The target is a VOC domain-containing protein from Actinomycetes, possibly a single domain of the full protein, and the binder is a helical minibinder of 69 residues.

Target sequence: MRYDVATVRGGVPLAGAPRYRSGMAIDLYAGVCVGDYDRALDWYERLLGAPPSLETGEGEAVWDLGEHRALFIDHRPEHAGHGRHTIFVGTVEDLQVWVARVADRGIEPVRWEESPDGMREAMYQDPEGSVIYFGGTPADAARPSAGAPRHTS

Starting binder sequence: SVLERILKEARKKDPDNAKIIDELREIADENDPDAEEIFKEVYKVAKEKGNLDLLFEVLAIVKEYKERQ

The two are predicted to dock like this:
Amino acid sequence: MRYDVATVRGGVPLAGAPRYRSGMAIDLYAGVCVGDYDRALDWYERLLGAPPSLETGEGEAVWDLGEHRALFIDHRPEHAGHGRHTIFVGTVEDLQVWVARVADRGIEPVRWEESPDGMREAMYQDPEGSVIYFGGTPADAARPSAGAPRHTS
Amino acid sequence: SVLERILKEARKKDPDNAKIIDELREIADENDPDAEEIFKEVYKVAKEKGNLDLLFEVLAIVKEYKERQ
């Protein structure tokens, strides 16, 4: 699919880093409030396939998602269960591989969603109700290149 | 101490991130026994100050350090 699908809809850059250099002006530090820190730490480690890059010792654990992007959990019981983030992991084929790896670690998506333009998303729900989507773009819109490396374990 | 010096620089109104990052990488390269504690403290200051460049550089250093363990 042409650029108009990738560049403007949903705000996710389809053609990759050169047109939008994340980290030059904007870095993402995406938080999820959690009530039970140890349980969330285990769940998010299984979801993301790696231990956190850093645990602060003050109820925070941070996963570096690469190139100026991070997700963290934050012990805030009063705000737990209301998070919602979408993380694109490449093409629909990359998403299928990603989801299979998450399933190997014991977590299945709650449901699958597909957009009219062929984007697919797998919805995951943490033990307290926060929602993480992993997304994939159609192969013809997100032509595979040496793409972003994905950690598998 | 080294940690106190690094934190003082990190708390300045206009900190020199490059210098702070160089000191953190040197600590990581020397396998300082307190390295992770230093990383945690600098991370907290970077977050308090809203210094995203320093915050993500600290994460990159932590990742490289842990991969060498």
């Amino acid at each position: 699919m042409r650029y108009d699908v990738a560049t403007v809809r949903g705000g996710v850059p389809l053609a990759g880093a050169p047109r939008y250099r994340s980290g030059m002006a904007i870095d993402l530090y995406a938080g999820v409030c959690v009530g039970d820190y140890d349980r969330a730490l285990d769940w998010y480690e299984r979801l993301l396939g790696a231990p956190p890059s850093l645990e602060t010792g003050e109820g925070e654990a941070v996963w570096d998602l690469g190139e100026h992007r991070a997700l963290f959990i934050d012990h805030r019981p009063e705000h737990a269960g209301h998070g919602r983030h979408t993380i694109f992991v490449g093409t629909v084929e990359d998403l299928q591989v990603w989801v299979a790896r998450v399933a190997d670690r014991g977590i299945e998506p709650v449901r699958w969603e597909e957009s009219p333009d062929g984007m697919r998303e797998a919805m995951y729900q943490d033990p307290e109700g926060s929602v993480i989507y992993f997304g994939g773009t159609p192969a013809d819109a997100a032509r595979p290149s040496a793409g972003a490396p994905r950690h598998t374990s | 101490s080294v940690l106190e010096r690094i934190l003082k620089e990190a708390r300045k109104k206009d900190p020199d991130n490059a210098k702070i990052i160089d000191e953190l990488r040197e600590i990581a390269d020397e396998n300082d026994p307190d390295a992770e504690e230093i990383f945690k403290e600098v991370y907290k200051v970077a977050k308090e100050k809203g210094n995203l460049d320093l915050l993500f550089e600290v994460l990159a250093i932590v990742k490289e350090y842990k991969e060498r363990q």

The site consists of target strand residues, including Y29, S53, L54, E55, V62 and D64, and loop residues, including D27, T56, E58 and H68. It mixes hydrophobic patches with acidic side chains and faces binder helices 3 and 4. All structures and outcomes here are computed, and none has been checked by experiment. Each step modifies the best design so far, the incumbent, and is compared with it.

Step 1 changes K to Q at position 40 and is predicted to impair binding. Binder K40, in helix 3, only grazes target L54, E55 and T56, yet the variant cannot be placed reliably. Such light contacts do not explain the loss, and the starting design stays.

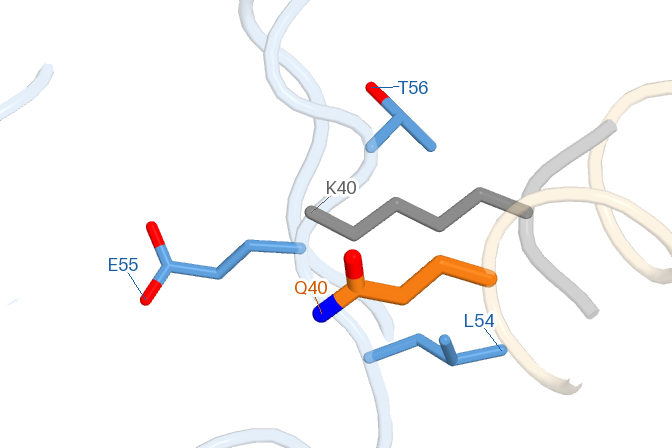
K to Q at position 40 beside target L54, E55 and T56, with the old side chain gray, the new one orange and target residues blue. These views use one predicted model apiece and draw its polar contacts as dashes; only those that persist from model to model count as bonds in the text.

Step 2, V to S at position 62, ranks better and becomes the incumbent. The valine in helix 4 hardly reaches target S53, whereas the serine hydrogen-bonds to its backbone. A small hydroxyl plausibly suits this exposed stretch of strand, and the gain comes despite binder F56 losing touch with target Y29 and A70.

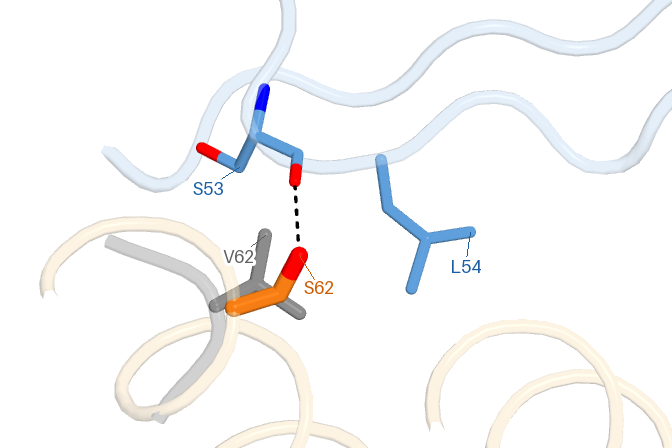
V to S at position 62 near target S53 and L54, with the old binder overlaid on the new pose.

Step 3 combines K to D at position 44, F to L at 56, K to D at 63 and K to G at 66. The variant ranks far worse, has no dependable placement and is discarded. In the incumbent, binder K44 forms a salt bridge with target E58, F56 rests against target D27, H68 and R69, and K63 and K66 hydrogen-bond to the backbone of target D64 and P52, respectively. Aspartates facing an acidic surface may be repelled, but no single change can be blamed.

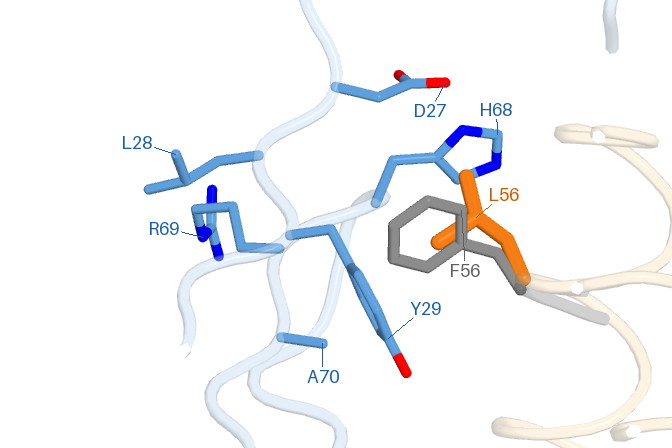
F to L at position 56, overlaid on the earlier pose, with target D27, Y29, H68 and R69.

Step 4 changes F to M at position 39, L to R at 52, F to W at 56 and L to F at 59, and the result is expected to be a weaker binder. Binder R52 gains a salt bridge to target D27, W56 hydrogen-bonds to the same aspartate and spreads over more surface, and F59 reaches target Y29. Binder M39 remains peripheral. However, binder Y43 loses its hydrogen bond to target Y29 and its contact with target V62. The bulkier helix 4 may displace helix 3, and the set is dropped.

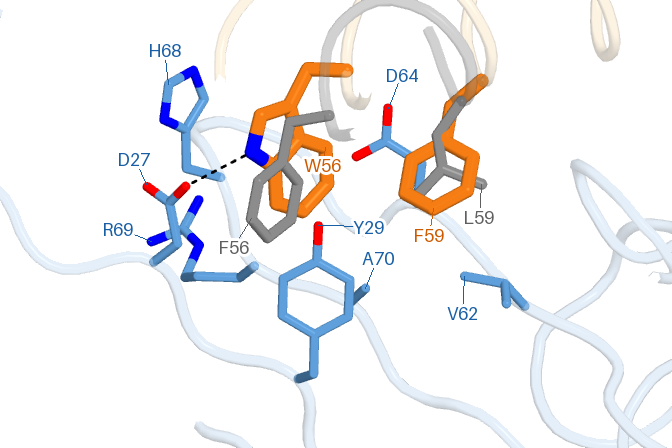
F to W at position 56 and L to F at 59, with target D27, Y29, V62, D64 and H68.

Step 5, K to H at position 44, leaves the ranking about level. Histidine gives up the salt bridge to target E58 but still lies against T56 and E58 and keeps the hydrogen bond to the T56 backbone. A polar side chain seems sufficient here in this design, though the incumbent retains lysine.

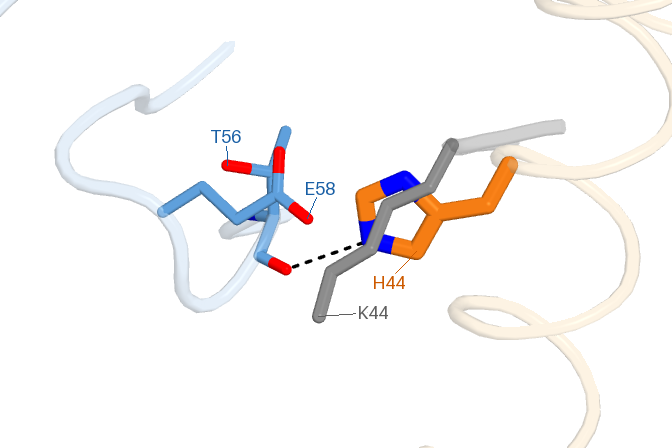
K to H at position 44 beside target T56 and E58.

Step 6 changes R to K at position 25, which is predicted to improve binding and is carried forward. Neither side chain, in helix 2, makes a lasting contact with the target, so the contacts offer no explanation.

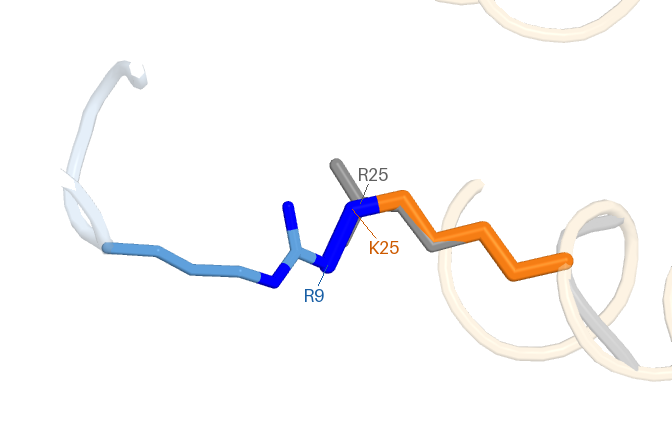
R to K at position 25 with target R9, the old binder overlaid on the new pose.

With F to V at position 39, step 7 ranks worse and is not kept. Both residues merely brush target L54. Elsewhere, binder S62 gains contact with L54, but K40 leaves it, Y43 leaves target V62, and K66 loses its hydrogen bond to the target P52 backbone. The phenylalanine may help position the helices.

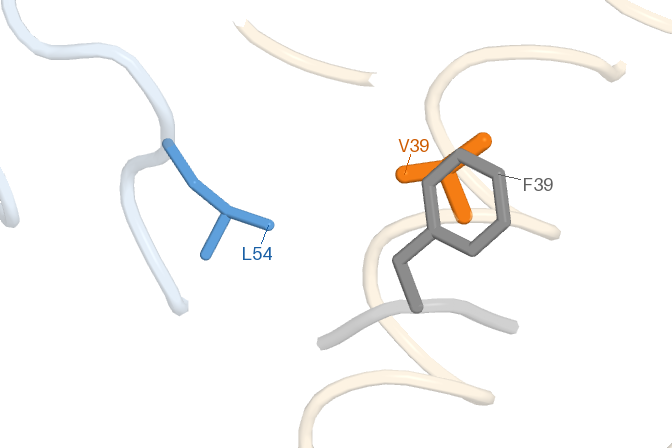
F to V at position 39 near target L54.

Step 8, L to M at position 52, makes no appreciable difference to predicted binding, and the incumbent stands. Leucine touches target D27 from helix 4, while methionine has no persistent partner, suggesting that this contact contributes little.

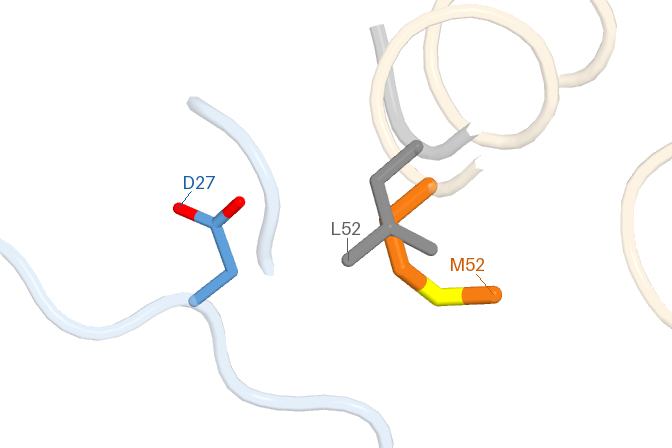
L to M at position 52 near target D27.

Step 9 brings together K to Q at position 40, V to A at 42, Y to H at 43 and L to M at 52. This variant is predicted to bind more tightly, and all four changes enter the incumbent. Binder Q40 trades contact with target L54 for a hydrogen bond to the E55 backbone. Binder Y43 had hydrogen-bonded to target E60 and covered L54, T56 and V62, whereas H43 hydrogen-bonds to target Y29 and lies against Y29 and L54. Binder A42 makes no stable target contact, M52 touches target D27, and K44 loses its hold on target T56.

Binder L55, F56 and L59 now also settle against target Y29. The smaller ring at 43 may allow this arrangement, but its effect is not isolated. The change at 40, unfavorable alone in step 1, is at least tolerated in this setting.

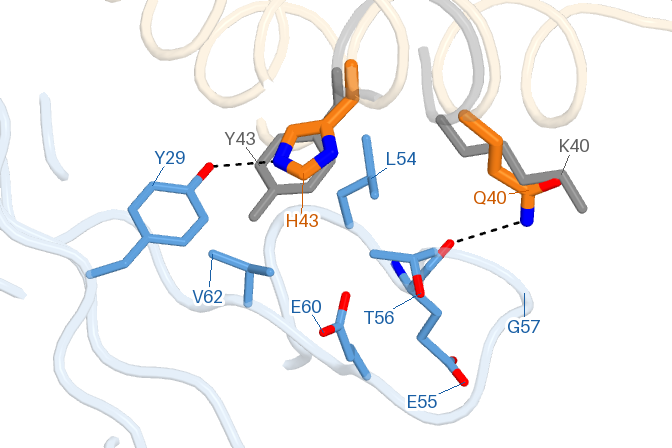
Y to H at position 43 and K to Q at 40, with target Y29, L54, E55, T56 and E60.

Step 10, F to I at position 56, is expected to give a much weaker binder and is rejected. The phenylalanine lies against target D27, Y29, H68 and R69, and without it no convincing complex emerges. A shorter, branched side chain probably cannot span the surface that the flat ring covers.

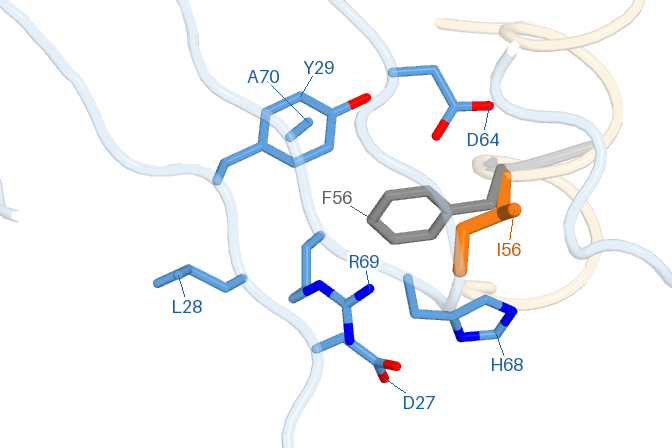
F to I at position 56, overlaid on the earlier pose, with target D27, Y29, H68 and R69.

Step 11 changes E to M at position 23, E to I at 36, L to A at 55 and K to R at 63, and is predicted to impair binding. Binder R63 keeps contact with target S53 and adds a salt bridge to D64. Binder M23 stays off the interface, I36 just reaches target L54, and A55 retains little of the leucine's contact with target Y29. That lost packing may outweigh the new charge pair, although the effects cannot be separated. The incumbent is unchanged.

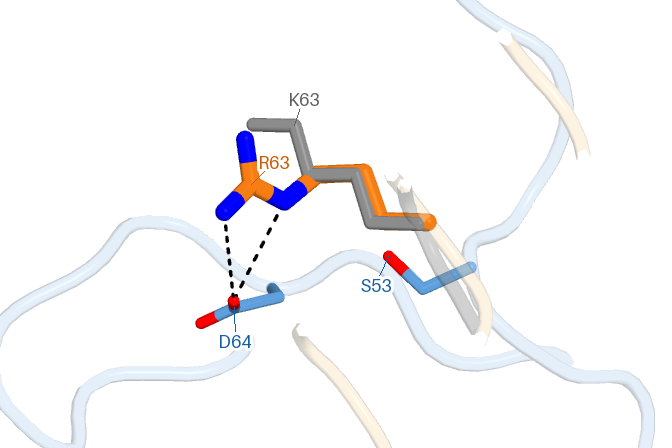
K to R at position 63 with target S53 and D64, the old binder overlaid on the new pose.

In step 12, K to L at position 44 ranks far worse, so lysine stays. The salt bridge to target E58 disappears, and leucine scarcely meets that residue. Binder Q40, H43 and M52 also lose packing against target T56, Y29 and D27, respectively. Since histidine was tolerated in an earlier design, this acidic loop appears to need a polar partner, though not necessarily a charged one.

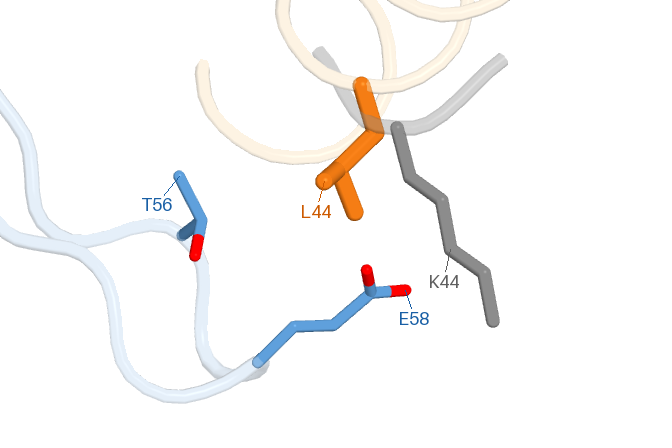
K to L at position 44 beside target T56 and E58.

Step 13, M to I at position 52, ranks about even with the incumbent, which keeps methionine. Both side chains touch target D27, consistent with a position that accepts various medium-sized hydrophobic residues.

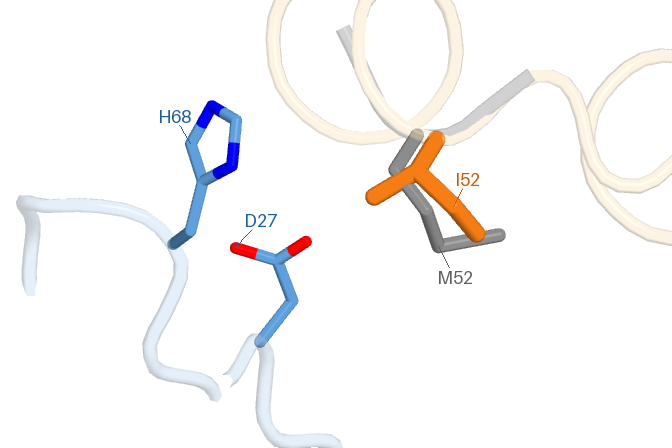
M to I at position 52 near target D27 and H68.

Step 14 changes F to S at position 39, F to M at 56, E to D at 64 and K to P at 66. The variant is predicted to bind far more weakly and is set aside, with its position on the target unresolved. It removes the ring that meets target Y29 and H68, along with the contact of binder K66 with target S53. Binder F39 and E64 had little or no target contact. Proline may also distort helix 4, so several causes are possible.

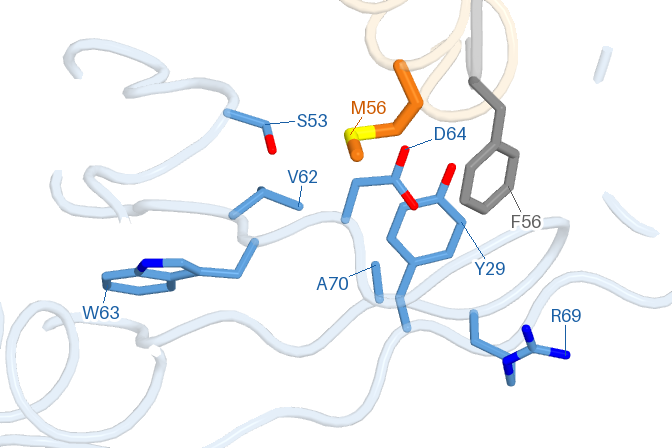
F to M at position 56 with target Y29, V62, D64, R69 and A70.

Step 15 combines F to A at position 39, M to L at 52, F to M at 56 and L to F at 59. It ranks far worse and is not adopted. No reliable binding mode replaces the one in which binder L59 fits against target Y29, V62 and D64. Losing the ring at 56 is a likely contributor given step 10, but the changes at 39 and 59 may add to the damage.

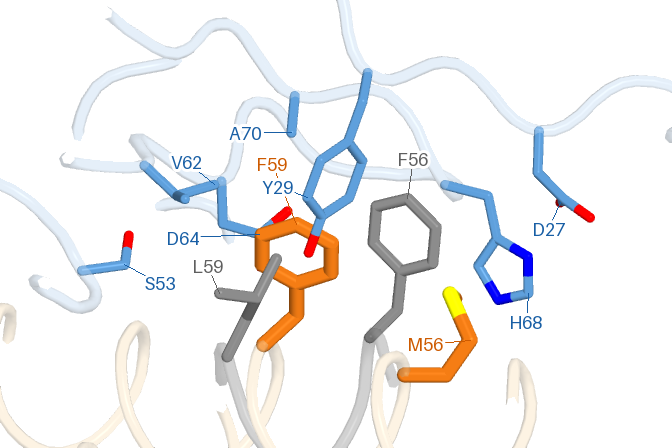
F to M at position 56 and L to F at 59, overlaid on the earlier pose, with target D27, Y29, V62 and H68.

Step 16, Q to K at position 40, leaves predicted binding essentially unchanged, and glutamine is retained. Lysine still touches target T56 but lacks the hydrogen bond to the E55 backbone. That bond therefore seems dispensable, and the gain in step 9 more likely involves positions 42 or 43.

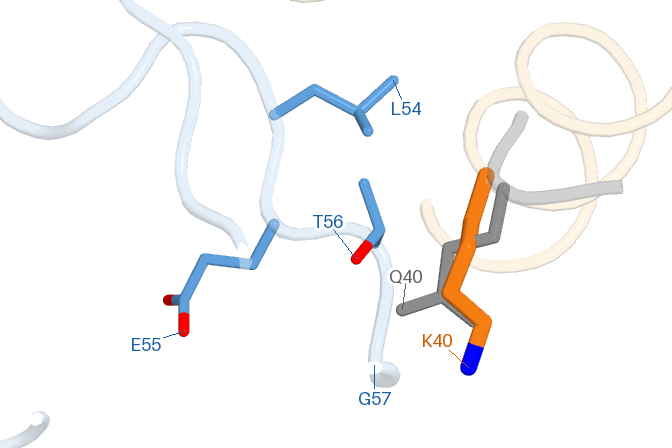
Q to K at position 40 with target L54, E55, T56 and G57.

The best design overall is the one from step 9, which ranks far better than the start and has a confidently predicted interface. It carries binder K25, Q40, A42, H43, M52 and S62.

Final binder sequence: SVLERILKEARKKDPDNAKIIDELKEIADENDPDAEEIFQEAHKVAKEKGNMDLLFEVLAISKEYKERQ

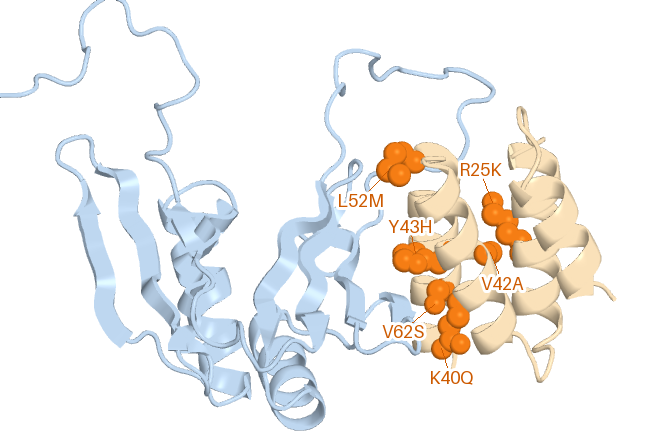
The final complex, with the target pale blue, the binder pale orange and side chains that differ from the start as orange spheres.

The predictions favor an interface centered on target Y29. Binder position 56 needs an aromatic ring, preferably phenylalanine, against target D27, Y29, H68 and R69. Leucines at binder 55 and 59 and a hydrogen-bonding histidine at 43 complete this cluster, although none of these was tested alone. At the edges, the predictions favor serine at binder 62 for the target S53 backbone and lysine or a similar polar residue at binder 44 for target E58. Binder position 40 accepts glutamine or lysine in the final setting, and 52 accepts leucine, methionine or isoleucine.

The changes to avoid are a nonaromatic residue at binder 56, a hydrophobic one at 44 and a smaller one in place of binder F39. Acidic residues facing this site and glycine or proline in helix 4 are also suspect, though seen only in combinations. Added bulk or salt bridges do not ensure better predicted binding when existing contacts with target Y29 are lost.